Q: A leucine sits one place from the end of this target, a bacterial DNA replication protein. What does a nanobody need to bind the surface around it?

Target sequence: MNSPKITQIPLDLGHRTAFGRENFLVTESNSEAVAWVDKWPAWPTPVTILYGPAASGKSHLLSVWCDKTNASSISPHVVADYSRTQLERKKITPVAVDRADFLIGDIEGERGLFHLYNAVKESGATMMMTSCVPPSELDFVLPDLASRLRAAQTVRINPPDDTLLSAVLVKLFADRQLKVSTDVIRYLVPRMERSLDAAVKLVSDADKLALSEKKGITVPLVRQILMKNLG

Starting nanobody: QVQLVESGGGLVQAGGSLRLSCAASGYTSSVDVYGWFRQAPGKEREGVAAMRSDGSSTLYADSVKGRFTISRDKGKNTVYLQMDSLKPEDTATYYCAAIDLRLPPPRRRQWGQGTQVTVSS

The two are predicted to dock like this:
Amino acid sequence: MNSPKITQIPLDLGHRTAFGRENFLVTESNSEAVAWVDKWPAWPTPVTILYGPAASGKSHLLSVWCDKTNASSISPHVVADYSRTQLERKKITPVAVDRADFLIGDIEGERGLFHLYNAVKESGATMMMTSCVPPSELDFVLPDLASRLRAAQTVRINPPDDTLLSAVLVKLFADRQLKVSTDVIRYLVPRMERSLDAAVKLVSDADKLALSEKKGITVPLVRQILMKNLG
Amino acid sequence: QVQLVESGGGLVQAGGSLRLSCAASGYTSSVDVYGWFRQAPGKEREGVAAMRSDGSSTLYADSVKGRFTISRDKGKNTVYLQMDSLKPEDTATYYCAAIDLRLPPPRRRQWGQGTQVTVSS
Repeated sequence: MNSPKITQIPLDLGHRTAFGRENFLVTESNSEAVAWVDKWPAWPTPVTILYGPAASGKSHLLSVWCDKTNASSISPHVVADYSRTQLERKKITPVAVDRADFLIGDIEGERGLFHLYNAVKESGATMMMTSCVPPSELDFVLPDLASRLRAAQTVRINPPDDTLLSAVLVKLFADRQLKVSTDVIRYLVPRMERSLDAAVKLVSDADKLALSEKKGITVPLVRQILMKNLG
Repeated sequence: QVQLVESGGGLVQAGGSLRLSCAASGYTSSVDVYGWFRQAPGKEREGVAAMRSDGSSTLYADSVKGRFTISRDKGKNTVYLQMDSLKPEDTATYYCAAIDLRLPPPRRRQWGQGTQVTVSS
């Protein structure tokens, strides 16, 4: 019994914001990650790495976790300074680091992250980090950090498959009352960034361009948008 | 990191053809899209053609569709731009790009140094 998954997905993407669990679209490609976030505080280990491609929704899901936990969200730019000042005697709240992969390859950044990892673990707090790639694909300088992060709980956000991406595009255009042929959808799916956030932005851009040029949404029109998104 | 080296540019008369090459080296397995861009003096850089690294799809700017063809030799890690029916407005510096869609925009693209194409009347 293989019911179409698309008809059971809440596709009200017009409510997607930077915050809020109810605004985060749950799909087959992210359901495991969402379930993991929802398990907090009952995590079996204190540190989780959420990974997925750019614009996969990993930063949004991290924001959802921060809202739930009241976590301190730390920019990678300041992790070393945070580790020096906040770790001295302050009780560690849950900690979030978006794009922790930016720290890897830089020894001072890696040292800061290593100290933060240890402090979170020693204090009994929890931590979530995001990365564009899994830890196995990161070129660590510090072996001790590499061993910690490669052993940490990892959770993947997968890109949507073609069927889901197609259905989401159809729904997004329909929600805006835009008439779009199947040829446009068929043209877009193999050529666009494979993410739901990219679909939302693309439909918005197509709507704006079609309105400003007083044209229908056609393959030539969406081709212009795809070329600009590459540039 | 990916390194890109373009070649094949030069001077050609209108209606002529050129084939640009872009040799890719380094972490080429991370590349999702290869693209060609161009920039004429005093103008913004614009996309010309792109293809997924696995060959599954191609994309062309309207101004070059039907005249330019992007292709890739996976064995040599080389991307080509076949340019036919060249026009003077195709005159520009052409850049090869390697794009990792998993990364955010500041780190997403790696560029070559460019090769000049000049189309005379």

A: The structures and binding effects here are computed, not measured, and may be mistaken. The starting binder has no reliable modelled position on the target, so its contacts are unknown.

Q: The first trial changes binder Thr58 to Lys in the CDR2 loop and Arg102 to Gly in CDR3. Does this variant hold on more tightly?

A: Seemingly not; its predicted grip stays similar. Its placement is still uncertain, and the start remains the running best.

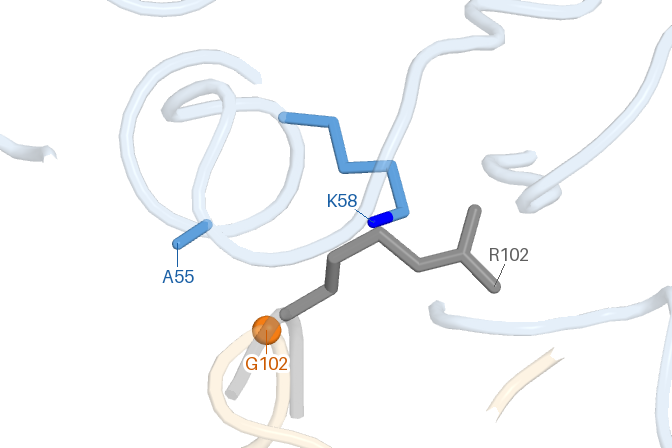
Binder Arg102 to Gly near target Ala55 and Lys58, with the old residue gray, the new orange and the target's blue. Here and below, any dashes link polar atoms that lie close in one sampled model; the text follows the consensus of the predictions, so the two can differ.

Q: Are Arg102 to Tyr, Arg108 to Phe and Arg109 to Met, all in CDR3, likely to strengthen binding?

A: No, they probably weaken it. They remove positive charge, but no dependable contacts explain the result.

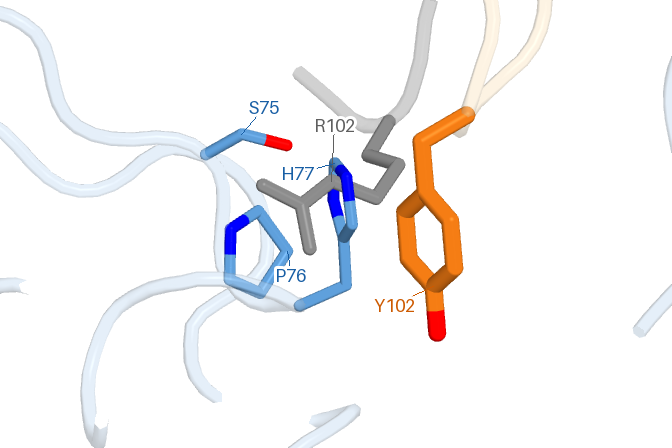
Binder Arg102 to Tyr near target Ser75, Pro76 and His77.

Q: In what direction, if any, would Arg52 to Met and Thr58 to Trp in CDR2 move binding?

A: Downward, by prediction. This more hydrophobic loop yields no settled position either, so the cause is unclear.

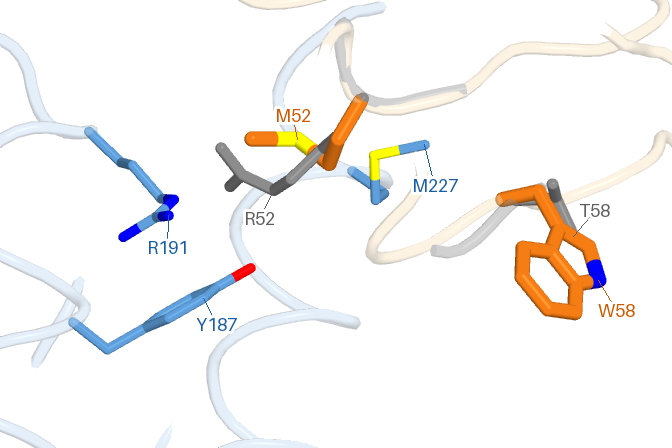
Binder Arg52 to Met and Thr58 to Trp near target Tyr187, Arg191 and Met227.

Q: I only have budget for improvements. Does Ser57 to Ala in CDR2, with Arg109 to Leu, qualify?

A: It qualifies; predicted binding goes up, making this the running best. Ala57 rests against target Pro190 and Arg191, and Leu109 against target Gly231. Nonpolar packing may help seat the binder, though neither replacement is tested alone.

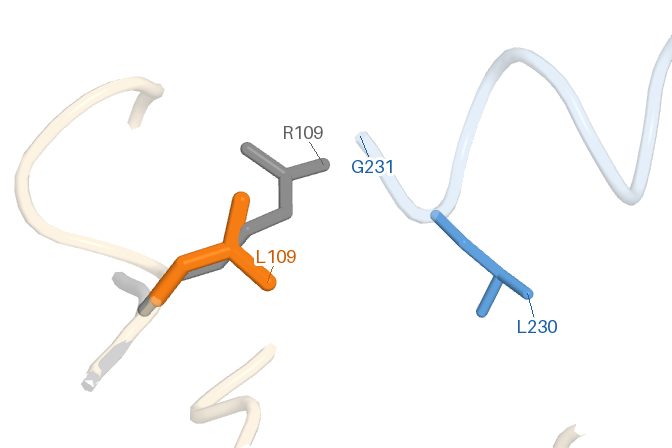
Binder Arg109 to Leu beside target Leu230 and Gly231.

Q: Do Ala50 to Gly and Leu59 to Val in CDR2, with Arg102 to Gln, tighten that design's hold?

A: Ala50 touches target Leu230, and Leu59 lies against target Tyr187, Leu226, Met227 and Leu230. Arg102 meets target Ala54 and Arg99, near the like charges of Arg99 and Lys58. The modelled grip loosens greatly, leaving no reliable placement. Smaller side chains may cover the hydrophobic patch poorly.

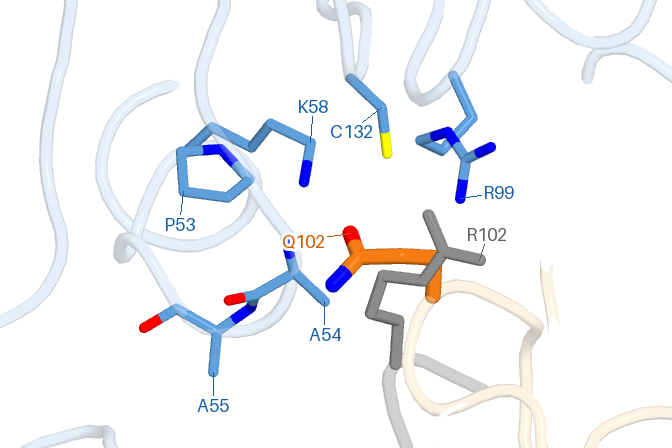
Binder Arg102 to Gln near target Ala54, Lys58 and Arg99.

Q: Is Leu59 to Val, with Pro105 to Gly in CDR3, likely to strengthen binding?

A: Leu59 covers that patch, while Pro105 has no lasting contact. The pair probably weakens binding sharply, and placement becomes uncertain. Both variants carrying valine fare badly, suggesting leucine's reach matters, although glycine could also make CDR3 too flexible.

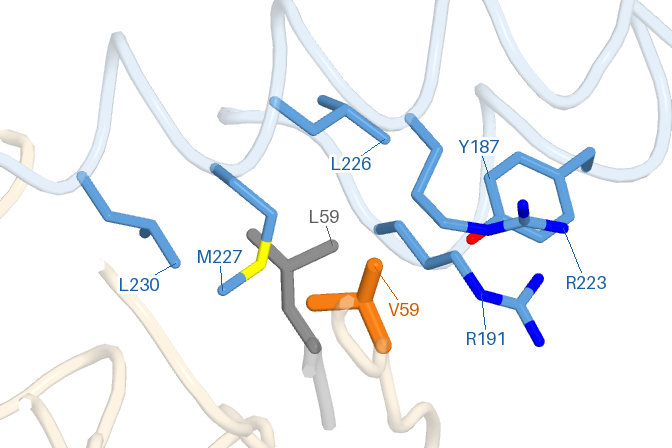
Binder Leu59 to Val beside target Tyr187, Leu226, Met227 and Leu230.

Q: Which way would Asp32 to Arg and Val33 to Ile in CDR1 move binding?

A: Asp32 only grazes target Ala54, and Val33 target Leu230. Predicted binding moves upward, and both replacements join the running best. Neither new residue makes steady contact, so the gain has no direct explanation. Binder Leu101 takes over from Ile99 against target Leu230, while binder Arg102 leaves target Ala54 and the charge of Arg99, perhaps easing repulsion.

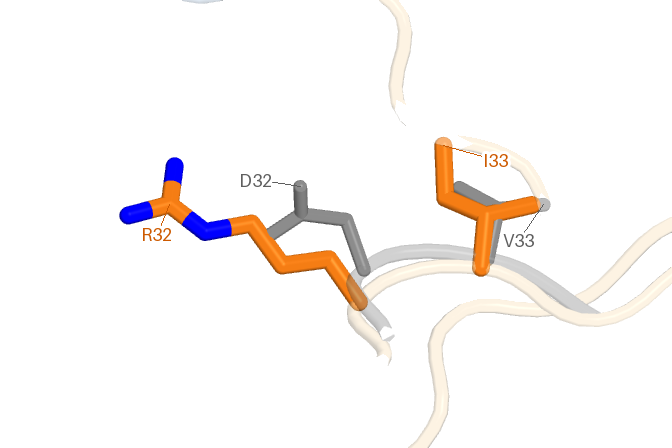
Binder Asp32 to Arg and Val33 to Ile, with no target residue near enough to draw.

Q: Do Val31 to Thr in CDR1, with Asp100 to Asn and Leu109 to Arg in CDR3, earn a place in my budget?

A: Val31 and Asp100 have no steady partner, and Leu109 touches target Gly231. The set qualifies; predicted binding rises greatly, giving a new running best.

The binder shifts. Thr31 makes no steady contact, but Asn100 hydrogen-bonds to target Glu137, which an aspartate might repel. The restored Arg109 hydrogen-bonds to the backbone of target Asn229 and Leu230 and packs against Leu230 and Gly231. Arginine plausibly suits the exposed carbonyls where a helix ends. Binder Gln1 and Tyr27 gain hydrogen bonds to target Asp139 and Ser136 respectively, while binder Ala50, Leu59 and Leu101 lose their packing against target Leu230. No single replacement can take the credit.

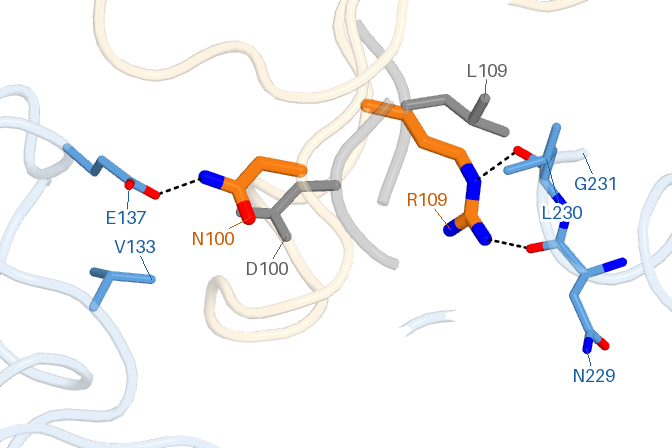
Binder Leu109 to Arg and Asp100 to Asn with target Glu137, Asn229, Leu230 and Gly231.

Q: Does a variant with Tyr27 to Phe and Ser30 to Asn in CDR1, plus Arg109 to Leu, hold on more tightly?

A: Tyr27 nestles against target Ser136, Leu138, Asp139 and Arg150, hydrogen-bonding to Arg150 and the Ser136 backbone. Ser30 touches target Glu137, and Arg109 holds the helix end. The predicted grip loosens greatly. Phe27 and Asn30 lose steady contact, and Leu109 merely brushes target Leu230 and Gly231. Losing the tyrosine hydroxyl and arginine's hydrogen bonds may undo the shifted arrangement.

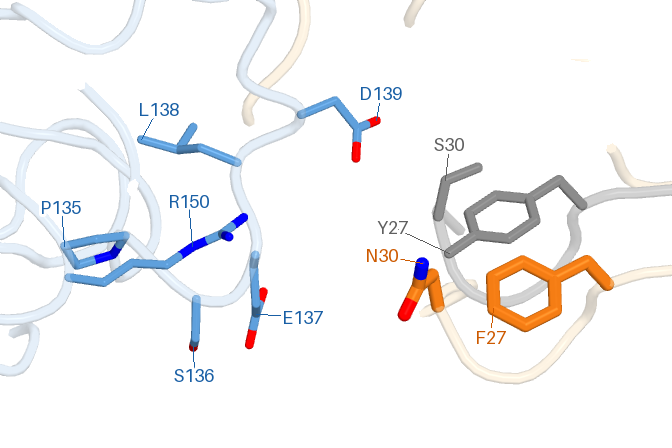
Binder Tyr27 to Phe and Ser30 to Asn near target Ser136, Glu137 and Arg150.

Q: Are Tyr27 to Lys, Ser30 to Asn and CDR3's Leu103 to Tyr likely to strengthen binding?

A: Tyr27 and Ser30 have those same partners, and Leu103 leans on target Val133. Binding probably weakens a great deal. None of the new residues keeps steady contact. Lysine lacks the ring and may be repelled by target Arg150.

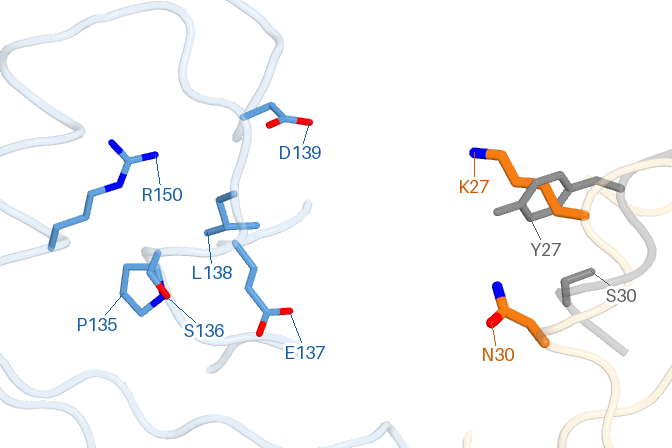
Binder Tyr27 to Lys and Ser30 to Asn near target Ser136, Glu137 and Arg150.

Q: Where would Leu101 to Val and Leu103 to Met in CDR3 move binding?

A: Leu101 skims target Asn229 and Leu230, and Leu103 meets target Val133. Predicted binding moves steeply downward, with no dependable placement. Side-chain shape may matter to the loop, but these modest contacts do not explain such a drop.

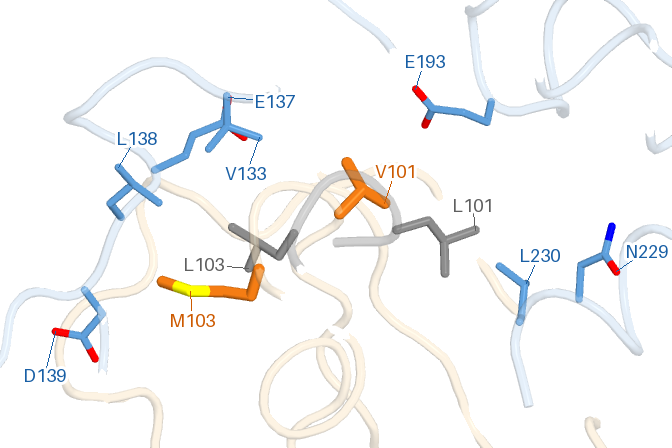
Binder Leu101 to Val and Leu103 to Met near target Val133, Asn229 and Leu230.

Q: Would Tyr27 to Lys, Arg32 to Gln and Arg102 to Ile merit my budget?

A: Tyr27 sits by target Arg150, and Arg32 now forms a salt bridge with target Glu137. Arg102 packs against target Val133 and Glu193, pairs with Glu193's charge and hydrogen-bonds to the Arg194 backbone. The set doesn't qualify; computed binding falls sharply. Lys27 and Gln32 have no steady partners, and Ile102 only grazes target Ala54. Binder Arg108 picks up target Glu193, apparently too little compensation for the lost polar contacts.

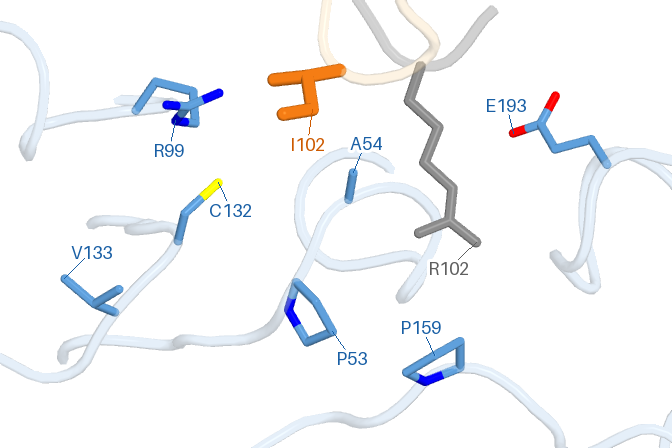
Binder Arg102 to Ile near target Ala54, Val133 and Glu193.

Q: Do Arg102 to Gln and Arg109 to Leu give a tighter hold?

A: These arginines engage target Glu193 and the helix end. Without them, the predicted grip is far looser. Gln102 touches target Pro53, Leu109 hardly reaches target Leu230, and binder Tyr27 loses target Ser136 and Leu138. Leu109 is part of an earlier gain, so the preference for arginine may depend on the shifted arrangement.

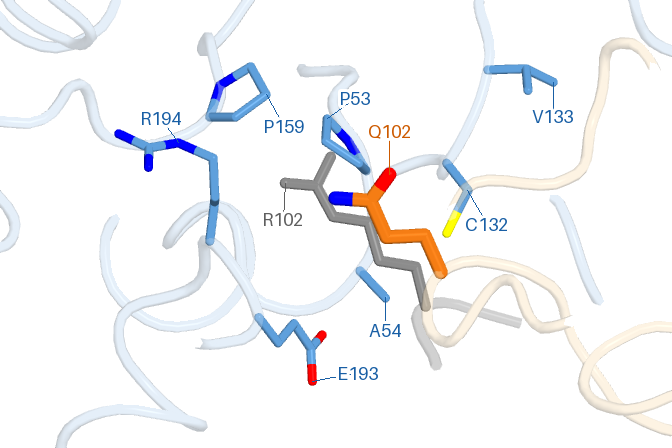
Binder Arg102 to Gln near target Pro53, Glu193 and Arg194.

Q: Are Asn100 to His and Arg102 to Phe likely to strengthen binding?

A: Asn100 bonds to target Glu137, and Arg102 to target Glu193. The pair probably weakens binding severely, and no reliable position emerges. Phenylalanine cannot form the salt bridge, and histidine may fit asparagine's place poorly.

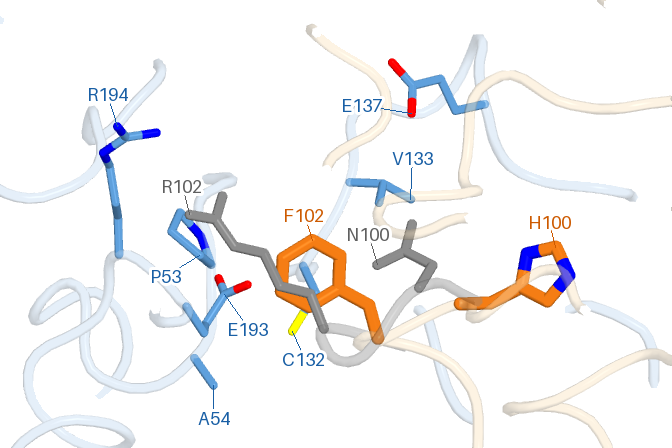
Binder Arg102 to Phe and Asn100 to His near target Glu137 and Glu193.

Q: In what direction would Asn100 to Gly, Arg102 to Thr and Arg109 to Val move binding?

A: The old residues hold both target glutamates and the helix end. Expected binding moves far downward, and placement is uncertain. The shorter, uncharged replacements presumably cannot maintain those bonds.

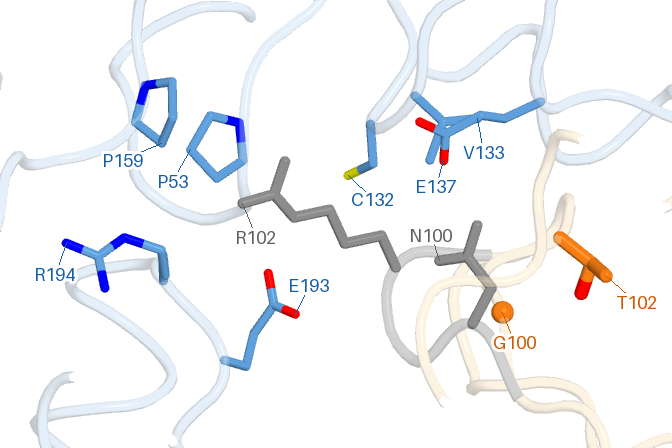
Binder Arg102 to Thr and Asn100 to Gly near target Val133, Glu137 and Glu193.

Q: Which design comes out best overall?

A: The eighth trial's design, predicted to bind far better than the start. It carries Val31 to Thr, Asp32 to Arg, Val33 to Ile, Ser57 to Ala and Asp100 to Asn, with Arg109 restored.

Its sequence: QVQLVESGGGLVQAGGSLRLSCAASGYTSSTRIYGWFRQAPGKEREGVAAMRSDGSATLYADSVKGRFTISRDKGKNTVYLQMDSLKPEDTATYYCAAINLRLPPPRRRQWGQGTQVTVSS

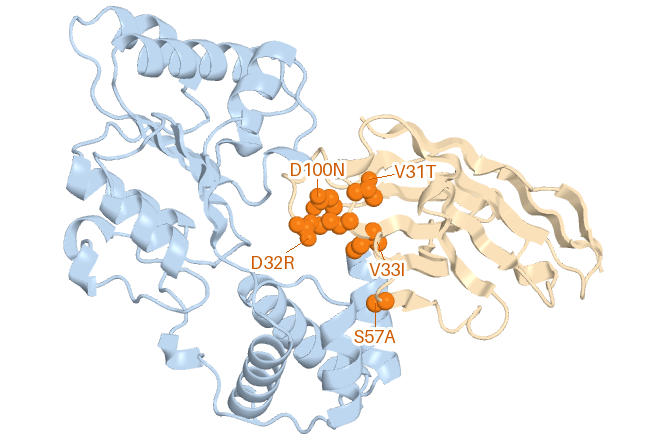
The whole final complex, with the target pale blue, the binder pale orange and side chains that differ from the start as orange spheres.

Q: What does this target want from a binder?

A: The predictions favor positive or hydrogen-bonding partners for its glutamates: binder Arg32 and Asn100 for target Glu137, and binder Arg102 for target Glu193. They favor a ring with a hydroxyl, binder Tyr27, beside target Ser136 and Arg150, and a long hydrogen-bond donor, binder Arg109, at the helix end.

Hydrophobic residues complete the modelled interface. Binder Ile33, Phe37 and Ile99 gather around target Leu230, binder Leu59 covers target Tyr187, Leu226 and Met227, and binder Leu103 meets target Val133.

The predictions argue against shortening binder Leu59, replacing Tyr27, reshaping Leu101 and Leu103, or removing the arginines' charges once they have partners. Because the replacements come in groups, each single-position preference remains an inference.